Biochemist: The target is a DUF1150 domain-containing protein from Rhodobacterales, with this sequence: MTQEEVTTTEQKIVYIREVAVDDLPEEVQEQAEGLKTLYAIGGEDGEQLALARDRELAFIVARQNGMEPHSVH

The starting binder is a nanobody: DVQLVESGGGLVQPGGSLRLSCAASGFTSSIKYMGWFRQAPGKEREFIGSINVRSGSTFYAVSEKGRFTISRDNSKNTLYLQMNSLRPEDTAVYYCAAIEKGKYLYTLYWGQGTLVTVSS

How does it sit on the target?

Structural biologist: All the structures and binding outcomes here are computed, not measured. Numbering is sequential along each chain, not by an antibody scheme.

In the binder's CDR3 loop, Y106 makes backbone hydrogen bonds with target L51 and R53 and rests against A50, A52, L57 and V61. Binder Y104 lies on the target's helical E27, V28 and Q31, while binder L105 meets target Q31 and L51 through R53. Binder T107 touches target R53, and binder I99 and L108 meet target L57.

The binder's framework residues F37 and F47 cover target I60, with F37 also reaching E56. Farther along that target helix, R63, Q64 and N65 meet binder F59, S50 and Y33, respectively.

Biochemist: Does the first trial, L108P, raise, lower or preserve binding?

Structural biologist: It is predicted to preserve it. Proline keeps leucine's contact with target L57 and adds R53, while binder I99 reaches target I60. This part of CDR3 seems to tolerate a rigid ring, but the starting design remains the best so far.

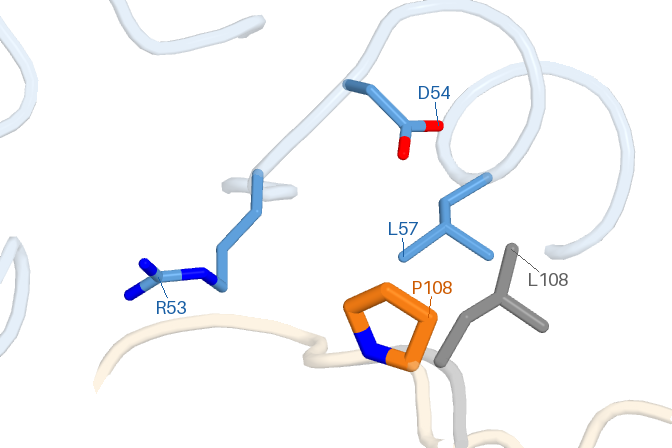
L108P near target R53, D54 and L57, with the old side chain gray, the new one orange and target residues blue. Only one of the repeated predictions is pictured each time, with dashes for its possible hydrogen bonds; the text follows the consensus of the predictions, so the two can differ.

Biochemist: Does N52G give better affinity than the best design so far?

Structural biologist: No, predicted affinity is about equal. In CDR2, N52 only grazes target Q64, whereas glycine makes a backbone hydrogen bond to it. Elsewhere, binder F37 loses target E56. The substitution is not kept.

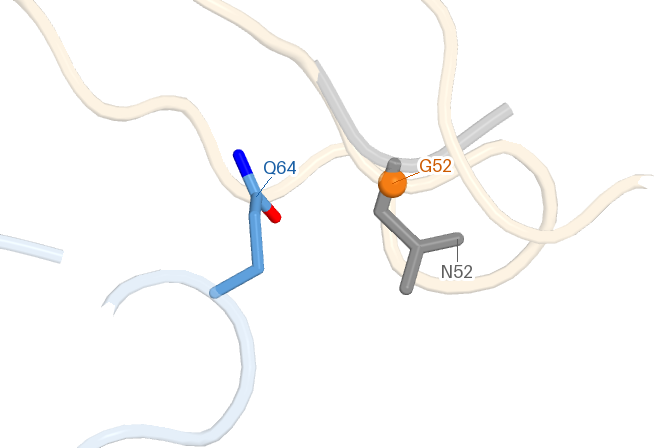
N52G beside target Q64.

Biochemist: Would Y106K help or hurt the interaction?

Structural biologist: It would hurt badly, by prediction, and is dropped. Tyrosine lies on a nonpolar patch formed by target A50, A52, L57 and V61. The lysine variant cannot be placed reliably, so its contacts are unknown, but a flexible, charged chain probably suits that patch poorly.

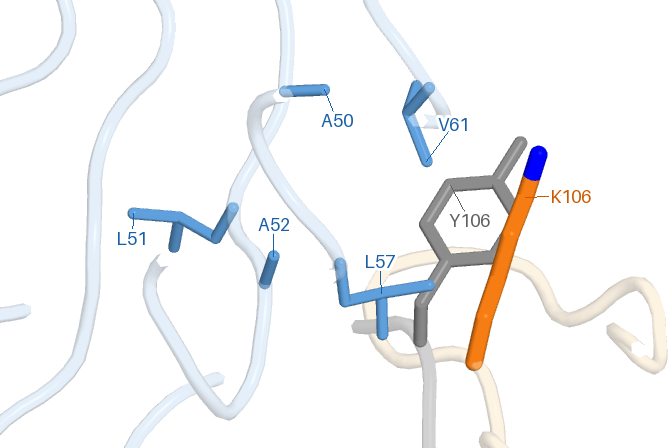
Y106K with target A50, L51, A52, L57 and V61.

Biochemist: True or false: the I99T variant and the best design so far bind about equally.

Structural biologist: False; the variant is predicted to bind worse, so I99 stays. Isoleucine rests against target L57, and no dependable arrangement emerges with threonine. A smaller, more polar side chain may cover that leucine less well.

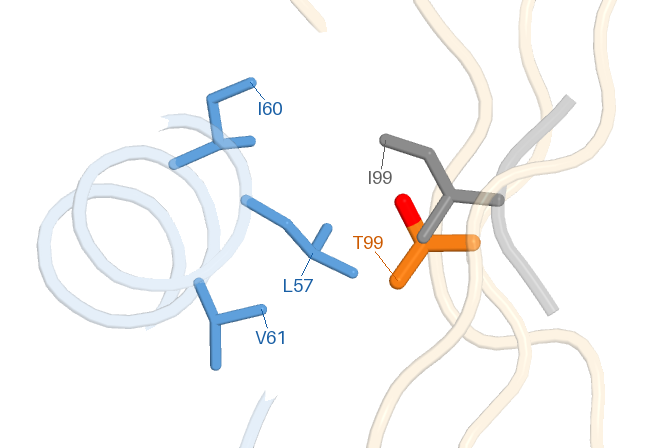
I99T with target L57, I60 and V61.

Biochemist: What affinity change is expected for T58H with Y104L?

Structural biologist: A decrease, and neither is kept. Binder position 58 skims target Q64 either way. At 104, tyrosine's packing against target E27, V28 and Q31 gives way to a backbone hydrogen bond with L51. Binder K103 gains a salt bridge to target E27, and binder L105 reaches target L38. Losing the ring may outweigh these gains, though this trial cannot separate the substitutions.

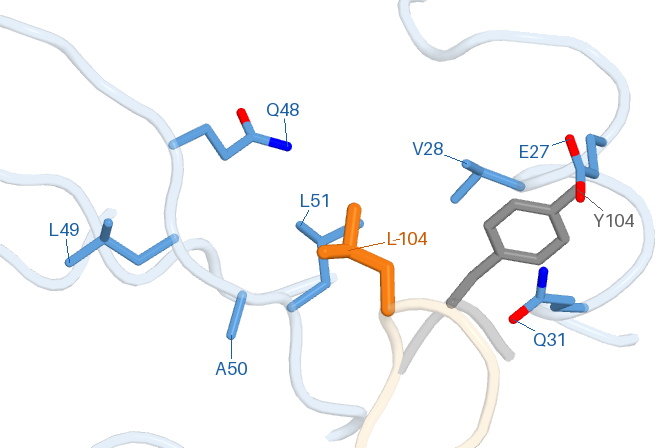
Y104L with target residues including E27, V28, Q31 and L51.

Biochemist: What does Y33F do to binding?

Structural biologist: It leaves predicted binding essentially unchanged. Without its hydroxyl, this CDR1 residue loses the hydrogen bond to target N65, but the ring stays on Q64 and adds V61. Binder F37 and L105 lose target E56 and A52, respectively. The hydrogen bond looks dispensable, although the design keeps Y33.

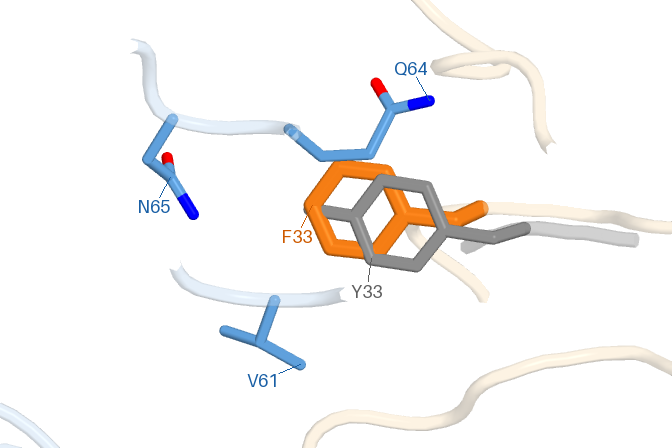
Y33F with target V61, Q64 and N65.

Biochemist: Does I51T raise, lower or preserve binding?

Structural biologist: It preserves modelled binding. Both side chains hardly reach target Q64, which may be why their polarity matters little. Binder I99 picks up target I60, but the best design so far stays as it is.

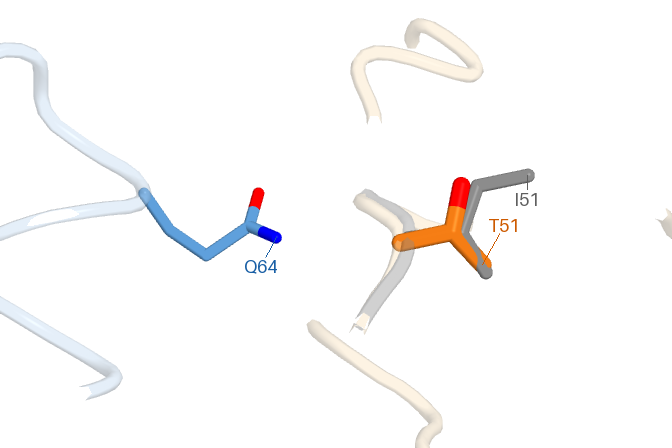
I51T beside target Q64.

Biochemist: Does Y106R give better affinity than the best design so far?

Structural biologist: No, far poorer predicted affinity, so it is discarded. There is no trustworthy placement from which to read new contacts. Arginine has a flat end, but it is charged like lysine and probably cannot replace an aromatic ring against target L57 and V61.

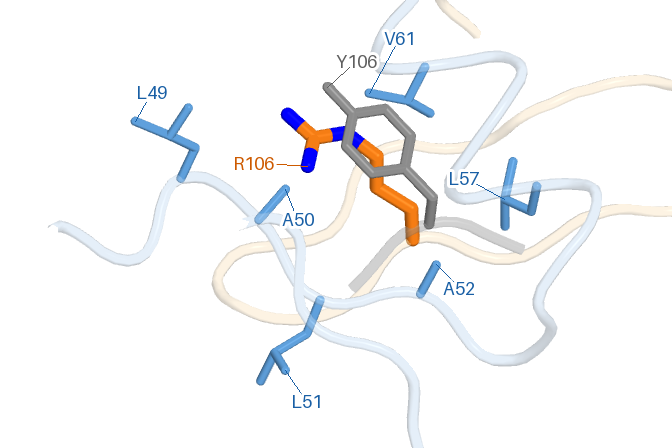
Y106R with target residues including A50, A52, L57 and V61.

Biochemist: Would F59V help or hurt?

Structural biologist: It is predicted to help. In CDR2, phenylalanine leans on target R63, while valine meets both R63 and Q64. Binder F37 loses its packing with target E56, as does binder S50 with target Q64. The compact, branched side chain may fit this helix surface more comfortably. F59V is carried forward in the best design so far.

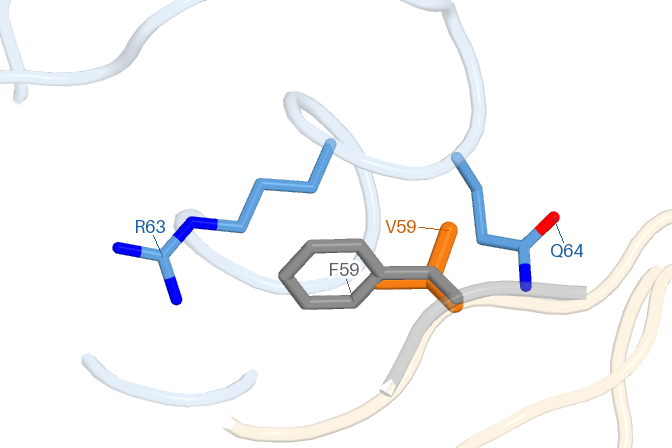
F59V with target R63 and Q64.

Biochemist: True or false: adding Y106N and L108K leaves binding about equal.

Structural biologist: False; computed binding is far worse, and both are dropped. The original residues both touch target L57, and the variant has no reliable bound arrangement. Putting an amide and a charge there plausibly strips away nonpolar packing, but the share due to each is unknown.

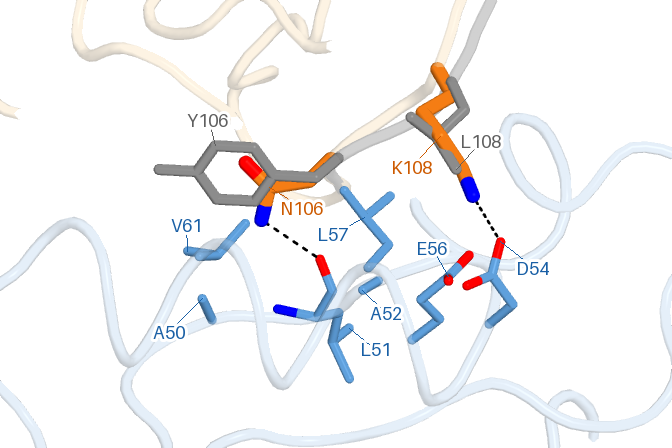
Y106N and L108K with target residues including A52, D54, E56, L57 and V61.

Biochemist: What affinity change is expected from I51Q with T107N?

Structural biologist: None to speak of is predicted. Binder position 51 stays at the fringe of target Q64. Asparagine at 107 keeps threonine's packing on target R53 and adds a hydrogen bond, which may merely replace one with water. Neither substitution is retained.

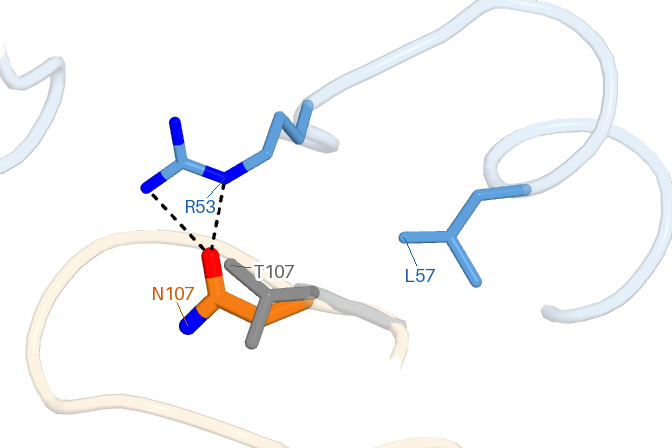
T107N with target R53 and L57.

Biochemist: What do L105V and Y106W together do to binding?

Structural biologist: They leave modelled binding about the same and are not adopted. Tryptophan loses target A50 but keeps A52, L57, V61 and the backbone bonds to L51 and R53. Valine holds leucine's contacts, touches target L38 and makes a backbone hydrogen bond to Q31. Binder I99 also gains target I60. Another aromatic thus seems acceptable at 106, at least beside V105.

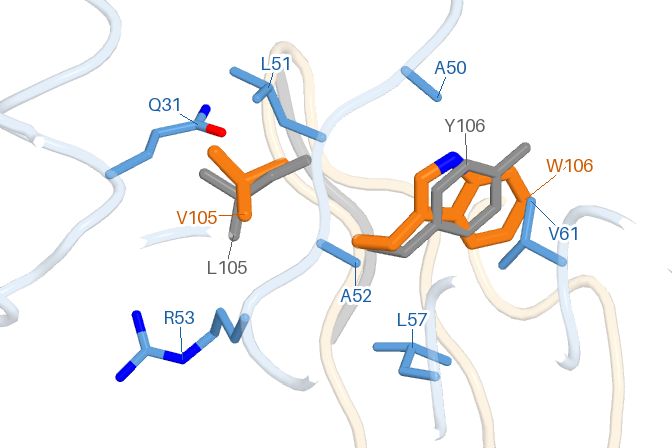
L105V and Y106W with target residues including Q31, L51, R53, L57 and V61.

Biochemist: Does Y33S with Y106M raise, lower or preserve binding?

Structural biologist: It lowers predicted binding sharply, so both tyrosines stay. One meets target Q64 and N65, the other the patch around A52 and L57, and their replacements cannot be positioned with confidence. Methionine's nonpolar character may be insufficient without a ring, but shrinking binder position 33 could also be responsible.

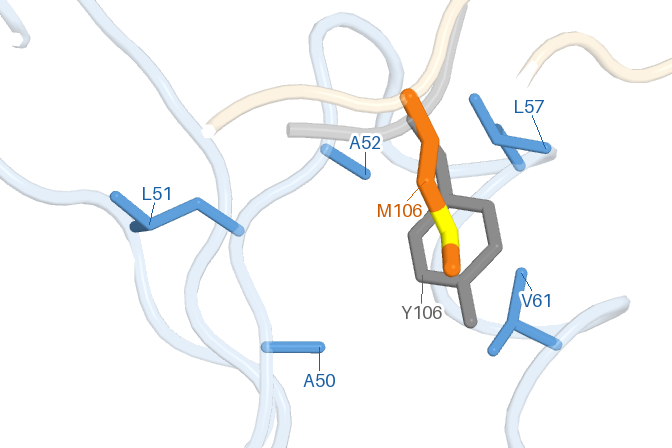
Y106M with target A50, L51, A52, L57 and V61.

Biochemist: Does N52Y with T58N give better affinity than the best design so far?

Structural biologist: No, the computed affinity is much poorer, and the pair is rejected. Both binder positions only brush target Q64 before and after, so the contacts do not explain the loss.

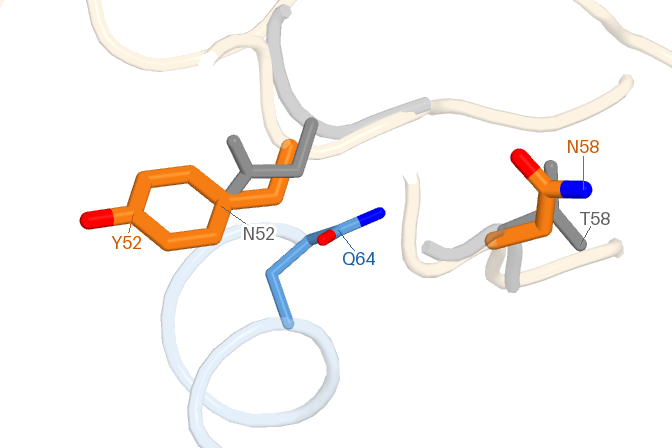
N52Y and T58N beside target Q64.

Biochemist: Would Y104R help or hurt?

Structural biologist: It is predicted to hurt greatly, so Y104 remains. Like leucine earlier, arginine makes a backbone hydrogen bond with target L51 but gives up the packing on E27, V28 and Q31. It forms no salt bridge with target E27, despite the opposite charge. That helix face appears to prefer a broad ring.

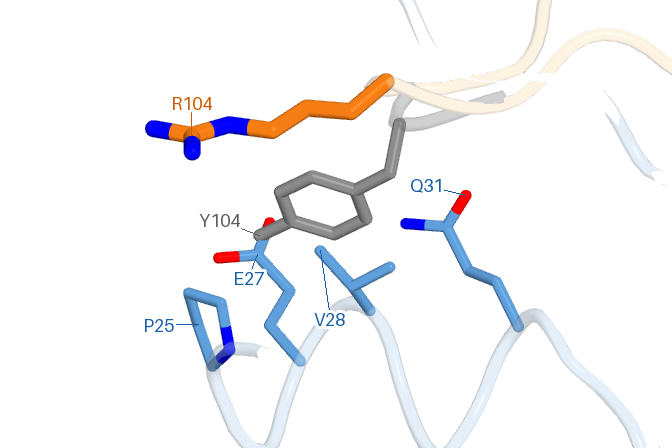
Y104R with target P25, E27, V28 and Q31.

Biochemist: True or false: a variant with N52G and T107S binds about as well as the best design so far.

Structural biologist: False; it is predicted to bind better, and both are carried forward. Glycine, like asparagine, has only slight contact with target Q64 here. Serine trades threonine's packing on target R53 for a light touch on R53 and L57, while binder Y60 gains a backbone hydrogen bond to target R63. Smaller side chains may let the binder settle differently. N52G alone is neutral in the starting design, but that lacks V59, so neither substitution can take sole credit.

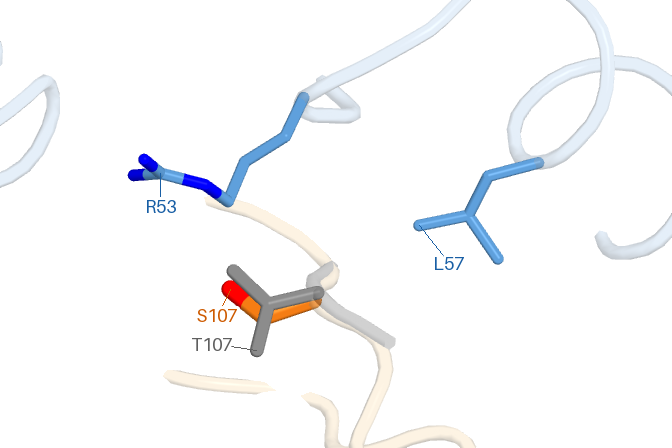
T107S with target R53 and L57.

Biochemist: What affinity change is expected for L105Y?

Structural biologist: A predicted increase, and the substitution is kept. Leucine lies against target Q31, L51 and R53. Tyrosine retains L51 and R53, extends to A32 and L38, and hydrogen-bonds to the backbone of target Q31. Its ring and hydroxyl seem suited to a site offering both nonpolar surface and a backbone partner.

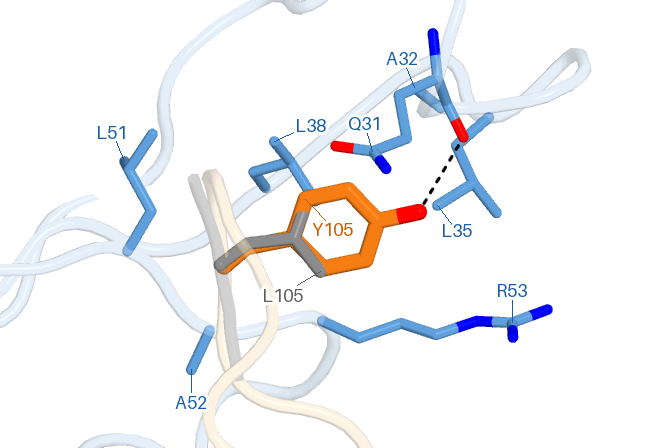
L105Y with target residues including Q31, A32, L38, L51 and R53.

Biochemist: Which design is best overall?

Structural biologist: The one carrying N52G, F59V, L105Y and T107S. It is predicted to bind far better than the start, with a confidently modelled interface: DVQLVESGGGLVQPGGSLRLSCAASGFTSSIKYMGWFRQAPGKEREFIGSIGVRSGSTVYAVSEKGRFTISRDNSKNTLYLQMNSLRPEDTAVYYCAAIEKGKYYYSLYWGQGTLVTVSS

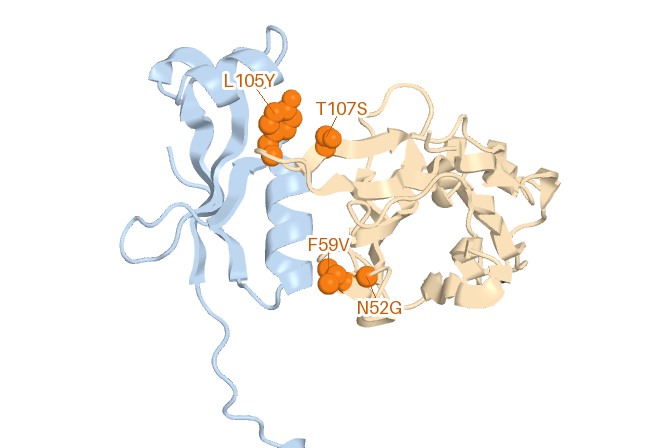
The whole final complex, with the target pale blue, the binder pale orange and side chains that differ from the start as orange spheres.

Biochemist: What does this target want from a binder?

Structural biologist: The predictions favor an aromatic stretch in CDR3. Binder Y104 covers the target helix at E27, V28 and Q31, and binder Y105 spans from that helix to target L38 and L51. Binder Y106 pairs with the target backbone at L51 and R53 while covering the nonpolar patch around A52, L57 and V61. Tryptophan is tolerated at 106, at least alongside V105. Nearby, target L57 appears to want nonpolar partners: isoleucine at binder position 99, and leucine or proline at 108.

Along the target's I60 to N65 stretch, the favored design keeps binder F37, F47 and S50, all untested, with an aromatic ring at 33 and a compact valine at 59. Glycine at 52 and serine at 107 are favored as a pair.

The predictions argue against lysine or arginine at binder position 106, arginine at 104 and threonine at 99. They also disfavor N52Y with T58N, and every tested combination that removes the aromatic ring at 104 or 106. An extra hydrogen bond or salt bridge does not by itself promise better predicted binding, especially when aromatic packing is lost.